# Side-chain swaps in an antibody Fv against a Pseudoclavibacter transcriptional regulator

The target, a transcriptional regulator from Pseudoclavibacter: MTTATTSRLEVMNRLGRAMADPSRSRILMRLLDGPDYPARLASDLGLTRQNVSNHLTCLRDCGIVVGTPEGRQTRYEIADPHLTQSLTTLVGVVLAVDEAAPCQDTSCPVPGCCEPGS

The starting Fv, with VH and VL each numbered sequentially: VH: QVQLQQSGAELVKPGASVKLSCKASGYLRVLYAMHWVKQRPGQGLEWIGEIITVIGIANYNQIFEGKATLTVDKSSTTAYLQLSSLTSEDSAVYYCARADLLYEALDYWGQGTSVTVSS VL: DIVMTQSPSSLTVTAGEKVTMTCKSSQSLTSSSDGEQYLTWYQQIPGQPPKLLIYWGSTRASGVPDRFTGSGSGTDFTLTISSVQAEDLAVYYCQNYYNRVLTFGVGTKLELK

Computed backbone of the complex, before any changes:
């Protein structure tokens, strides 16, 4: 099994793009607790099994998770323990945002950071 | 299923410190926060702060900075609230409560610890 | 910080009646990333710790009876009890967690005639 990237910058960018989806981020946060299955993740997260399976396939194809067949189910887990450790620390991050100050550049491409004026 | 068992009632003098404990057991997630909540008799709920137990980082209500200290012992799954320089305003029931970080909701609560500061 | 305003402060009702109480926030509680309403309801029976009732504005916690319904979005939220029972006598609190600050409403007390 081969990863899609070899550089640290490429890994960082791929992780960022993968986590930009709220459903994939919720799945990754649950996988911090250990390996899990599509059906249980779907039930726990209030998502359809198809939606969870699609996201897990995407994460696997990106090299972020690995799947191990177990009978009729596949057990998924985060592929690299460095990622488990890093994501665990990331949940403690506080963004330095001044809610009273408007964004200086409304052309920022990152969704949710700057809301356009009406 | 999660259970939070808090330490027993405290009767303390003004100016003293007290350290309250909250032991978590059952099906614990790796990633959760333990919150602490104050409730004076006949009053509402007042948030003290939280600690993300796996990384040991605490976050406080500004009002309780300098008054409250949150710590955790991961090996015993026990969270602690220390209250310093006690006054009669600190007489209350103190709850620990676990948060699921995806929902930002306090899904399990301890039974509460009564602290009485007597002059 | 977000201000949470609950009304009414108290209600006195007859068993079997429908009860509605509100929680208003000073800012929208809708997440721009996932669209969920980050508004939580708790029940506190006298002498007991609070108990989670509703999260994400409308999702019942495990074991919460169907008579409890959370609704609303943005800044305006409602907790409805379709047919009040004796065991529902409690104080009900709304709560929000935003930018690492957790805020409770002051509560609505429900009493039975």
């Amino acid at each position: 099994m081969t990863t899609a990237t070899t550089s640290r910058l490429e890994v960082m960018n791929r992780l960022g793009r993968a986590m930009a989806d709220p459903s994939r981020s919720r799945i990754l946060m649950r996988l911090l607790d250990g390996p899990d299955y599509p059906a249980r993740l779907a039930s726990d997260l209030g998502l359809t099994r198809q939606n969870v399976s699609n996201h897990l396939t995407c994460l696997r194809d990106c090299g972020i998770v690995v799947g191990t067949p177990e009978g009729r189910q596949t057990r998924y887990e985060i592929a690299d323990p460095h990622l488990t450790q890093s994501l665990t620390t990331l949940v403690g991050v506080v963004l330095a945002v001044d809610e009273a100050a408007p964004c200086q550049d409304t052309s920022c491409p990152v969704p949710g950071c700057c809301e356009p004026g009406s | 299923q999660v259970q939070l068992q808090q330490s027993g009632a405290e009767l303390v003098k003004p100016g003293a410190s007290v350290k309250l404990s909250c032991k978590a057991s059952g099906y614990l997630r790796v990633l959760y926060a333990m919150h602490w909540v104050k409730q004076r008799p006949g009053q509402g709920l007042e948030w003290i702060g939280e600690i993300i137990t796996v990384i040991g980082i605490a976050n406080y209500n500004q009002i309780f900075e300098g008054k409250a200290t949150l710590t955790v012992d991961k090996s015993s799954t026990t969270a602690y609230l220390q209250l310093s320089s006690l006054t009669s305003e600190d007489s209350a029931v103190y709850y620990c409560a676990r948060a699921d970080l995806l929902y930002e909701a306090l899904d399990y609560w301890g039974q509460g610890t009564s602290v009485t500061v007597s002059s | 910080d977000i201000v949470m305003t609950q009304s009414p402060s108290s209600l006195t009702v007859t068993a079997g009646e429908k009860v509605t109480m509100t929680c208003k926030s000073s800012q929208s509680l809708t997440s721009s990333s996932d669209g969920e309403q980050y508004l939580t309801w708790y029940q506190q029976i006298p002498g007991q710790p609070p108990k989670l009732l509703i999260y994400w504005g409308s999702t019942r916690a495990s074991g919460v009876p169907d008579r409890f319904t959370g609704s609303g979005s943005g800044t305006d939220f409602t907790l409805t009890i379709s047919s009040v029972q004796a065991e529902d006598l409690a104080v009900y609190y709304c709560q929000n967690y935003y930018n690492r600050v957790l805020t409770f409403g002051v509560g609505t007390k429900l009493e039975l005639k």

All structures and binding effects here are computed rather than measured, and they may be mistaken.

## Step 1: VH L102I

Problem: Does swapping L to I at position 102 of VH leave binding unchanged?

Solution: No, predicted binding goes up. In CDR-H3, both side chains rest against the target's helical R26, M29 and R30. The partners are the same, so the contacts do not explain the gain, though isoleucine's earlier branch may fit this surface better. The I102 design becomes the incumbent, the best so far.

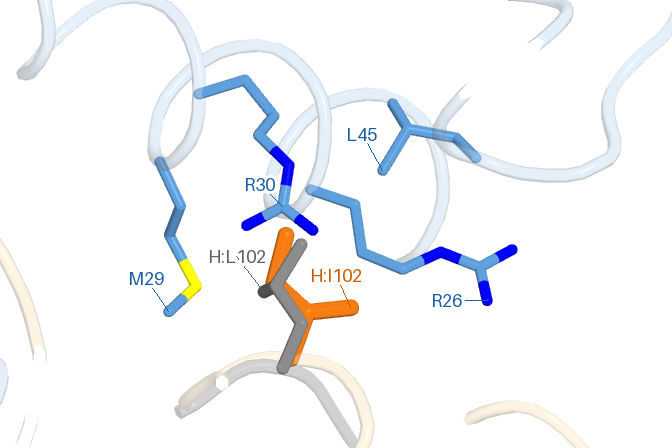
VH L102I beside target R26, M29, R30 and L45, with the old side chain gray, the new one orange and the target's residues blue. In every panel, a dashed line is a polar contact in that particular model; the discussion ignores those that don't recur across predictions.

## Step 2: VH V30K and I57K

Problem: Before we order V to K at position 30 and I to K at position 57, both in VH, do they hurt binding?

Solution: No, they are predicted to help. In CDR-H1, K30 keeps valine's backbone hydrogen bond to target D33 but loses its packing there. In CDR-H2, I57 has no steady partner, whereas K57 lies against target G92 and hydrogen-bonds to its backbone. VH L31 and I52 also gain contact with target L32 and V91 respectively, while VH V54 leaves target T88. Neither swap can take sole credit, and both join the incumbent.

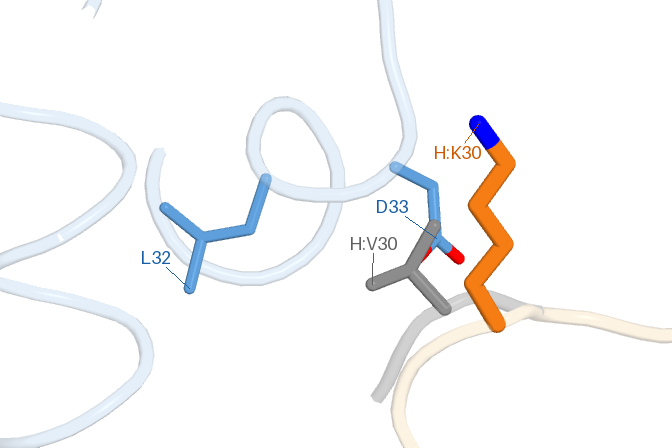
VH V30K with target L32 and D33.

## Step 3: VH M34I and I55L

Problem: In VH, are M to I at position 34 and I to L at position 55 together positive, negative or null for affinity?

Solution: Null, by prediction. Position 34 makes no steady target contact with either residue. In CDR-H2, I55 only grazes target T88, T89 and G92, while L55 settles onto the two threonines. The closer contact brings the pair no clear benefit, and the incumbent stays.

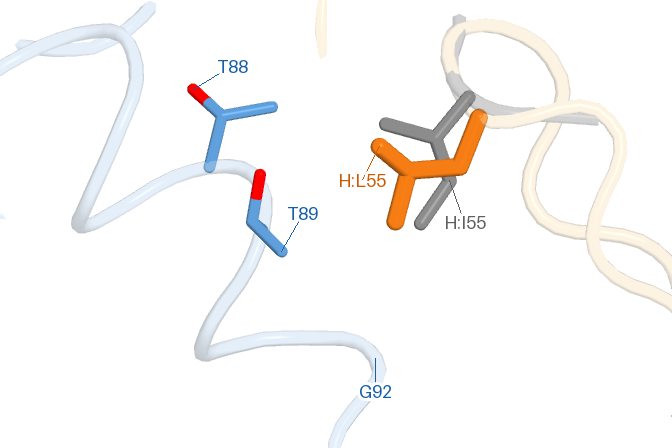
VH I55L with target T88, T89 and G92.

## Step 4: VH L31R

Problem: Does L to R at position 31 of VH leave binding intact?

Solution: No, it is expected to impair binding. L31 in CDR-H1 lies against target L32 and V91, with a backbone hydrogen bond to D33. Arginine keeps that bond and the L32 contact, adds a salt bridge to D33 and hydrogen bonds to T88 and the L32 backbone, but loses V91. Perhaps these polar gains cannot repay the cost of pulling a charge out of water into a partly hydrophobic site. L31 remains.

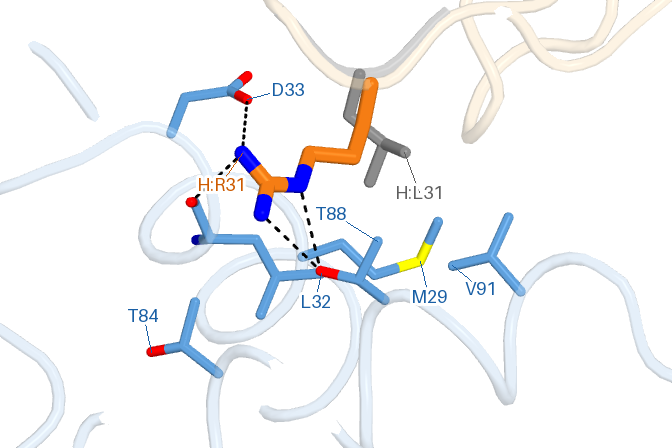
VH L31R with target M29, L32, D33, T84, T88 and V91.

## Step 5: VH I55L and VL Y38K

Problem: Is binding worse or better with I to L at position 55 of VH and Y to K at position 38 of VL?

Solution: Better, in the model. L55 again rests on target T88 and T89. In CDR-L1, Y38 only brushes target R26, and K38 has no steady partner. Packing is lost between VH I52 and target V91, and between VL D34 and target R26. Step 3 hints that L55 is not enough, but neither swap is tested alone, and the contacts leave the gain unexplained. Both enter the incumbent.

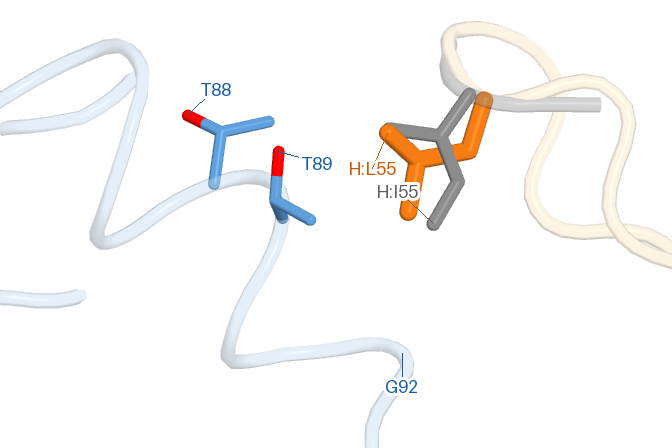
VH I55L with target T88, T89 and G92.

## Step 6: VH D100E and Y103F

Problem: True or false: in VH, D to E at position 100 with Y to F at position 103 changes binding very little.

Solution: False; predicted binding deteriorates. In CDR-H3, E100 preserves aspartate's salt bridge to target R30. F103, lacking a hydroxyl, loses tyrosine's hydrogen bond to the target's D44 backbone and only skims that area. The lost bond is a plausible cause, although the longer acid may contribute. New packing elsewhere, including VH I102 against target L45, does not compensate, and the incumbent holds.

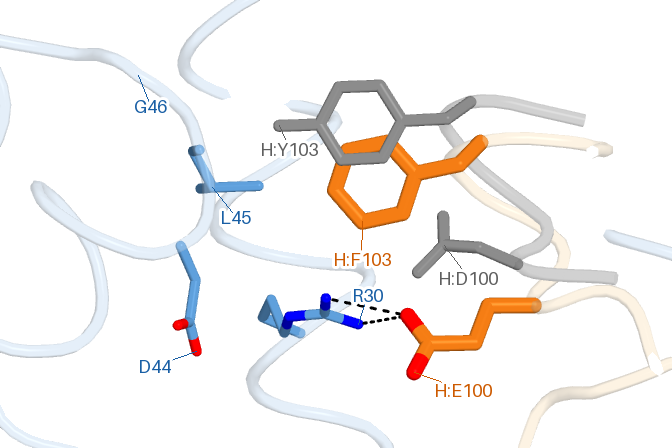
VH Y103F and D100E with target R30, D44, L45 and G46.

## Step 7: VH L31Y and L101E

Problem: Do L to Y at position 31 and L to E at position 101, both in VH, leave binding unchanged?

Solution: No, computed binding falls sharply. Y31 keeps leucine's contact with target L32 and hydrogen-bonds to T88, but gives up the backbone bond to D33. In CDR-H3, L101 lightly touches target M29 and V91, while E101 brushes only M29. VH L55 also slips off target T89. An unpaired charge beside hydrophobic residues could be costly, and so could the bulkier ring. Neither swap is kept.

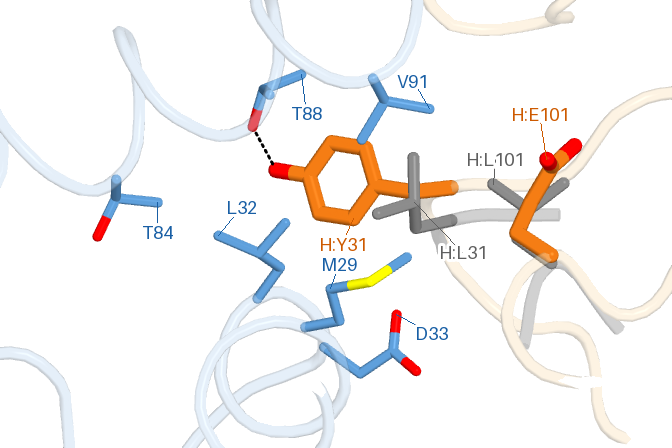
VH L31Y and L101E with target M29, L32, D33, T84, T88 and V91.

## Step 8: VH Y103L

Problem: Before we order Y to L at position 103 of VH, does it hurt binding?

Solution: Yes, binding is predicted to suffer. Leucine cannot make tyrosine's hydrogen bond to the target's D44 backbone and finds no other steady contact. Since phenylalanine loses the same bond in step 6, the hydroxyl probably matters. The incumbent keeps Y103.

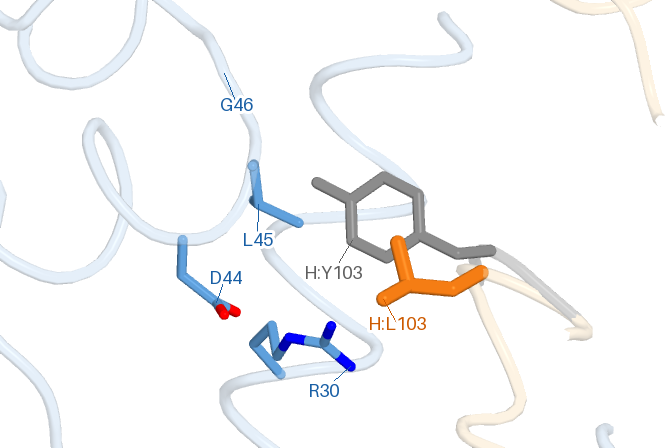
VH Y103L with target R30, D44, L45 and G46.

## Step 9: VL Y98G

Problem: Is Y to G at position 98 of VL positive, negative or null for affinity?

Solution: Most likely null, says the prediction. Y98 in CDR-L3 leans on G117 in the target's C-terminal tail, and glycine loses that contact, while VH I52 regains target V91. A tail that may be mobile probably offers little anchorage. The incumbent is unchanged.

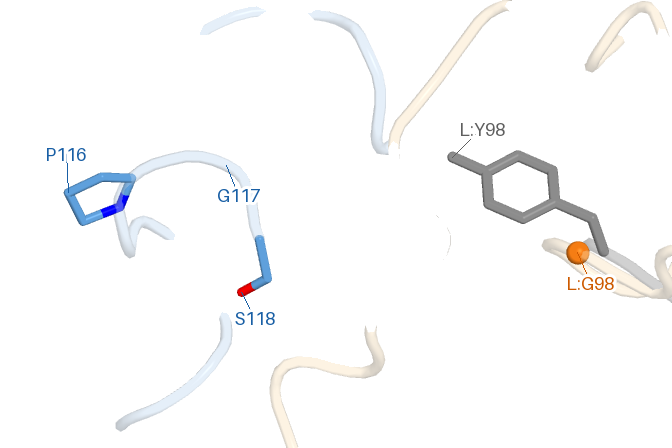
VL Y98G with target P116, G117 and S118.

## Step 10: VL Y98F and R100I

Problem: In VL, do Y to F at position 98 and R to I at position 100 leave binding intact?

Solution: Yes, predicted binding is essentially untouched. F98 loses the contact with target G117. I100, also in CDR-L3, drops arginine's hydrogen bond to the target's V93 backbone but still lies against V94. Among other shifts, VL K38 nears the like-charged target R26. This loop appears tolerant, and the incumbent stays.

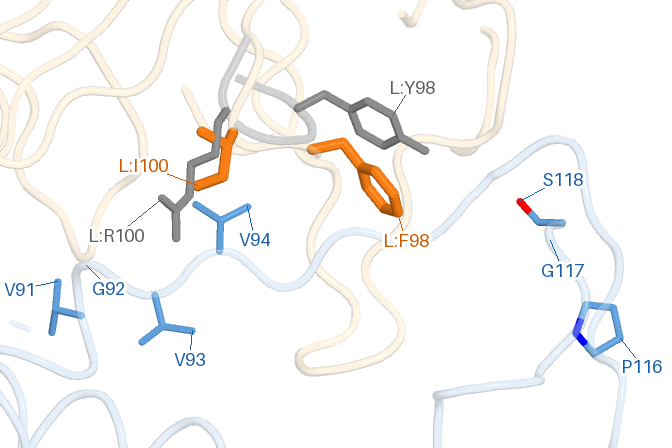
VL R100I and Y98F with target V91, G92, V93, V94, P116, G117 and S118.

## Step 11: VH D100E and L101E

Problem: Is binding worse or better with D to E at position 100 and L to E at position 101 of VH?

Solution: Much worse, as modelled. The salt bridge from position 100 to target R30 survives, and E101, like leucine, only grazes target M29 and V91. VH L31 loses its packing against target L32. E101 is shared with the large drop in step 7, which suggests that a charge is unwelcome here, although it is never tested alone. Both swaps are dropped.

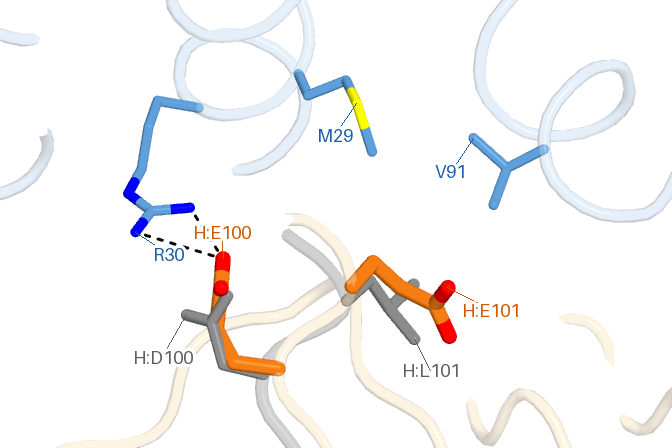
VH D100E and L101E with target M29, R30 and V91.

## Step 12: VH D100N

Problem: True or false: compared with the incumbent, D to N at position 100 of VH changes binding very little.

Solution: False; expected binding deteriorates severely. Asparagine is about the size of aspartate but uncharged, and the salt bridge to target R30 vanishes. A new bridge from VL E36 to target R26 does not make up for it. This lone swap argues strongly for the negative charge, and D100 stays.

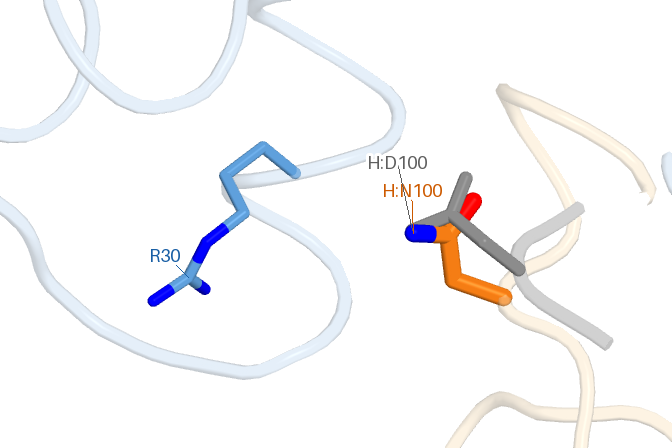
VH D100N with target R30.

## Step 13: VH R29K and VL N99H

Problem: Do R to K at position 29 of VH and N to H at position 99 of VL leave binding unchanged?

Solution: Yes, about unchanged in the prediction. In CDR-H1, K29 still touches target D33 and sits near the like-charged R30, but loses arginine's packing on R30 and salt bridge to D44. In CDR-L3, H99 rests against target E99, which asparagine only brushes. The effects may be small or may cancel. The incumbent stands.

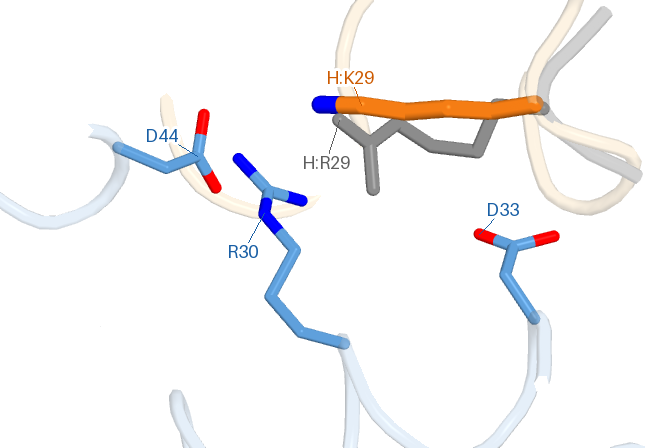
VH R29K with target R30, D33 and D44.

## Step 14: VH I102D and VL S32G

Problem: Before we order I to D at position 102 of VH and S to G at position 32 of VL, do they hurt binding?

Solution: Yes, predicted binding suffers badly. D102 trades isoleucine's packing against target R26, M29 and R30 for salt bridges to both arginines, and VH Y103 loses its bond to target D44. In CDR-L1, G32 loosens serine's contact with target E115. The swaps are not separated, but a likely reading is that methionine and the arginines' hydrocarbon stems favor a nonpolar partner. Neither is adopted.

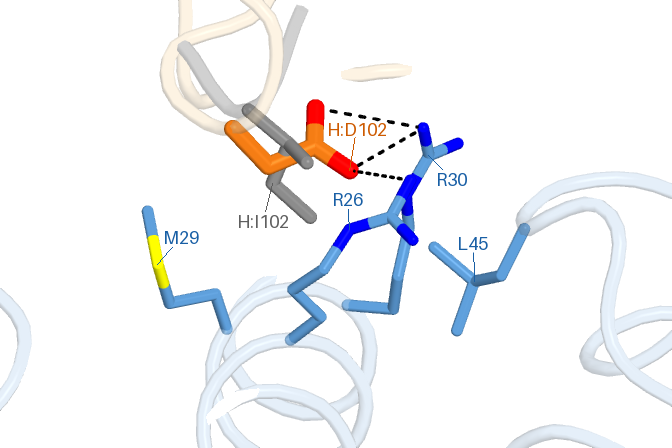
VH I102D with target R26, M29, R30 and L45.

## Step 15: VL R100Q

Problem: Is R to Q at position 100 of VL positive, negative or null for affinity?

Solution: Null, according to the model. Glutamine keeps the contact with target V94 and loses the hydrogen bond to the V93 backbone, as isoleucine does in step 10. Both that bond and the charge seem dispensable. The incumbent retains R100.

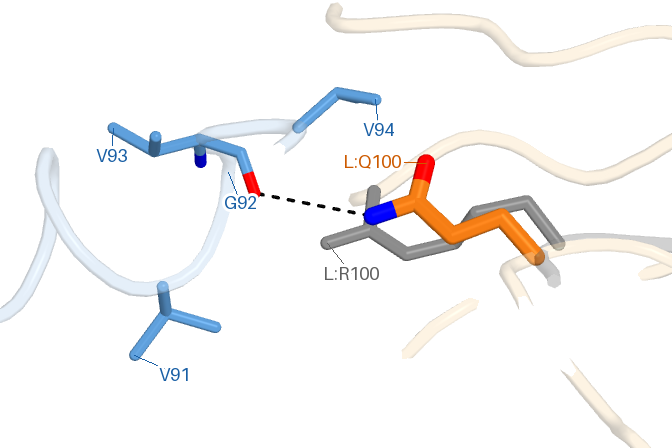
VL R100Q with target V91, G92, V93 and V94.

## Step 16: VH I102V and VL S31L

Problem: Do I to V at position 102 of VH and S to L at position 31 of VL leave binding intact?

Solution: No, they impair predicted binding. V102 meets the same target R26, M29 and R30 but is a carbon shorter, so it may fill the space less well. In CDR-L1, S31 just brushes target S118, and L31 has no steady partner. Either swap could be responsible, and the incumbent remains.

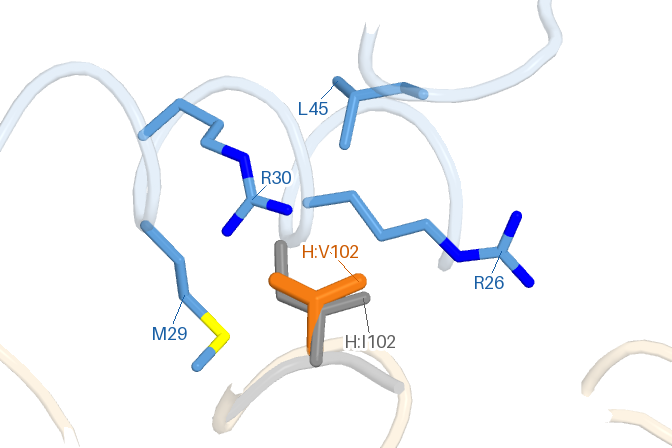
VH I102V with target R26, M29, R30 and L45.

## Step 17: VH K57I and VL Y98R

Problem: Is binding worse or better with K to I at position 57 of VH and Y to R at position 98 of VL?

Solution: Neither; it is predicted to stay about level. Restoring I57 removes the hydrogen bond to the target's G92 backbone and leaves only a glancing contact. R98 loses the contact with target G117. Unless the swaps offset each other, K57 matters less than step 2 might suggest. The incumbent is kept.

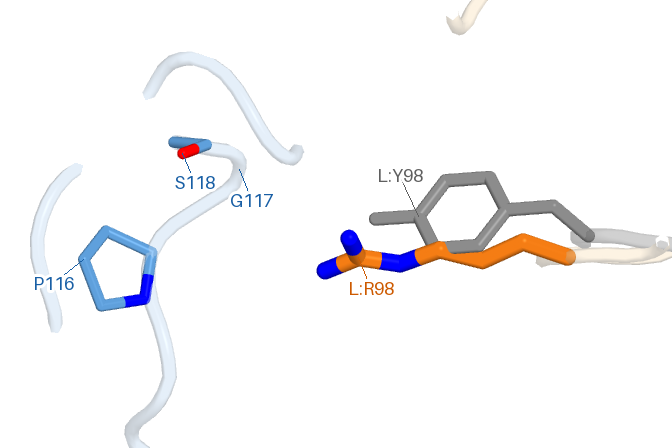
VL Y98R with target P116, G117 and S118.

## The resulting design

The best design is the incumbent from step 5, carrying VH V30K, I55L, I57K and L102I with VL Y38K. It is predicted to bind far better than the starting Fv, with moderate confidence in the modelled interface.

Its sequence: VH: QVQLQQSGAELVKPGASVKLSCKASGYLRKLYAMHWVKQRPGQGLEWIGEIITVLGKANYNQIFEGKATLTVDKSSTTAYLQLSSLTSEDSAVYYCARADLIYEALDYWGQGTSVTVSS VL: DIVMTQSPSSLTVTAGEKVTMTCKSSQSLTSSSDGEQKLTWYQQIPGQPPKLLIYWGSTRASGVPDRFTGSGSGTDFTLTISSVQAEDLAVYYCQNYYNRVLTFGVGTKLELK

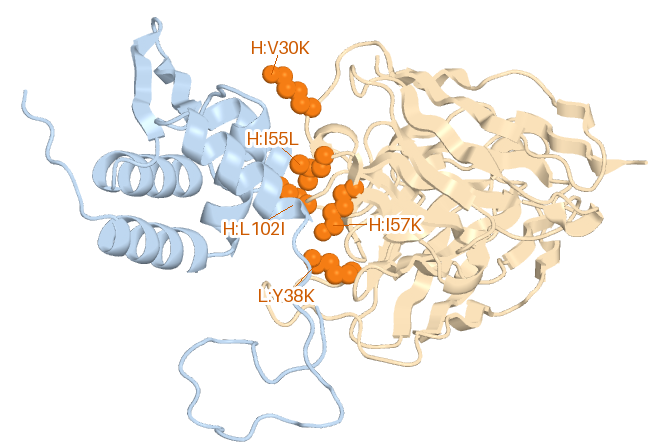
The whole final complex, with the target pale blue, the binder pale orange and the side chains that differ from the start as orange spheres.

## What this target wants

The predictions favor a CDR-H3 matched to the target's helical R26, M29 and R30 and to nearby D44. That means a negative charge at VH 100, with aspartate the best supported, to pair with R30. It also means isoleucine at VH 102 for nonpolar packing and tyrosine at VH 103 to hydrogen-bond to the D44 backbone. Leucine is favored at VH 31, beside target L32, and probably at VH 101, beside target M29 and V91.

VL D34 and W56 also meet target R26 but are never varied. VH K30, L55 and K57 and VL K38 arrive in favorable pairs, so their separate worth is uncertain. VL 98 and 100, which face target loops, tolerate varied side chains.

The predictions argue against neutralizing VH D100, removing the hydroxyl of VH Y103 or placing arginine at VH 31. From paired swaps, they also disfavor acids at VH 101 and 102. On this target, a new salt bridge appears to be a poor trade for well-fitted hydrophobic contact.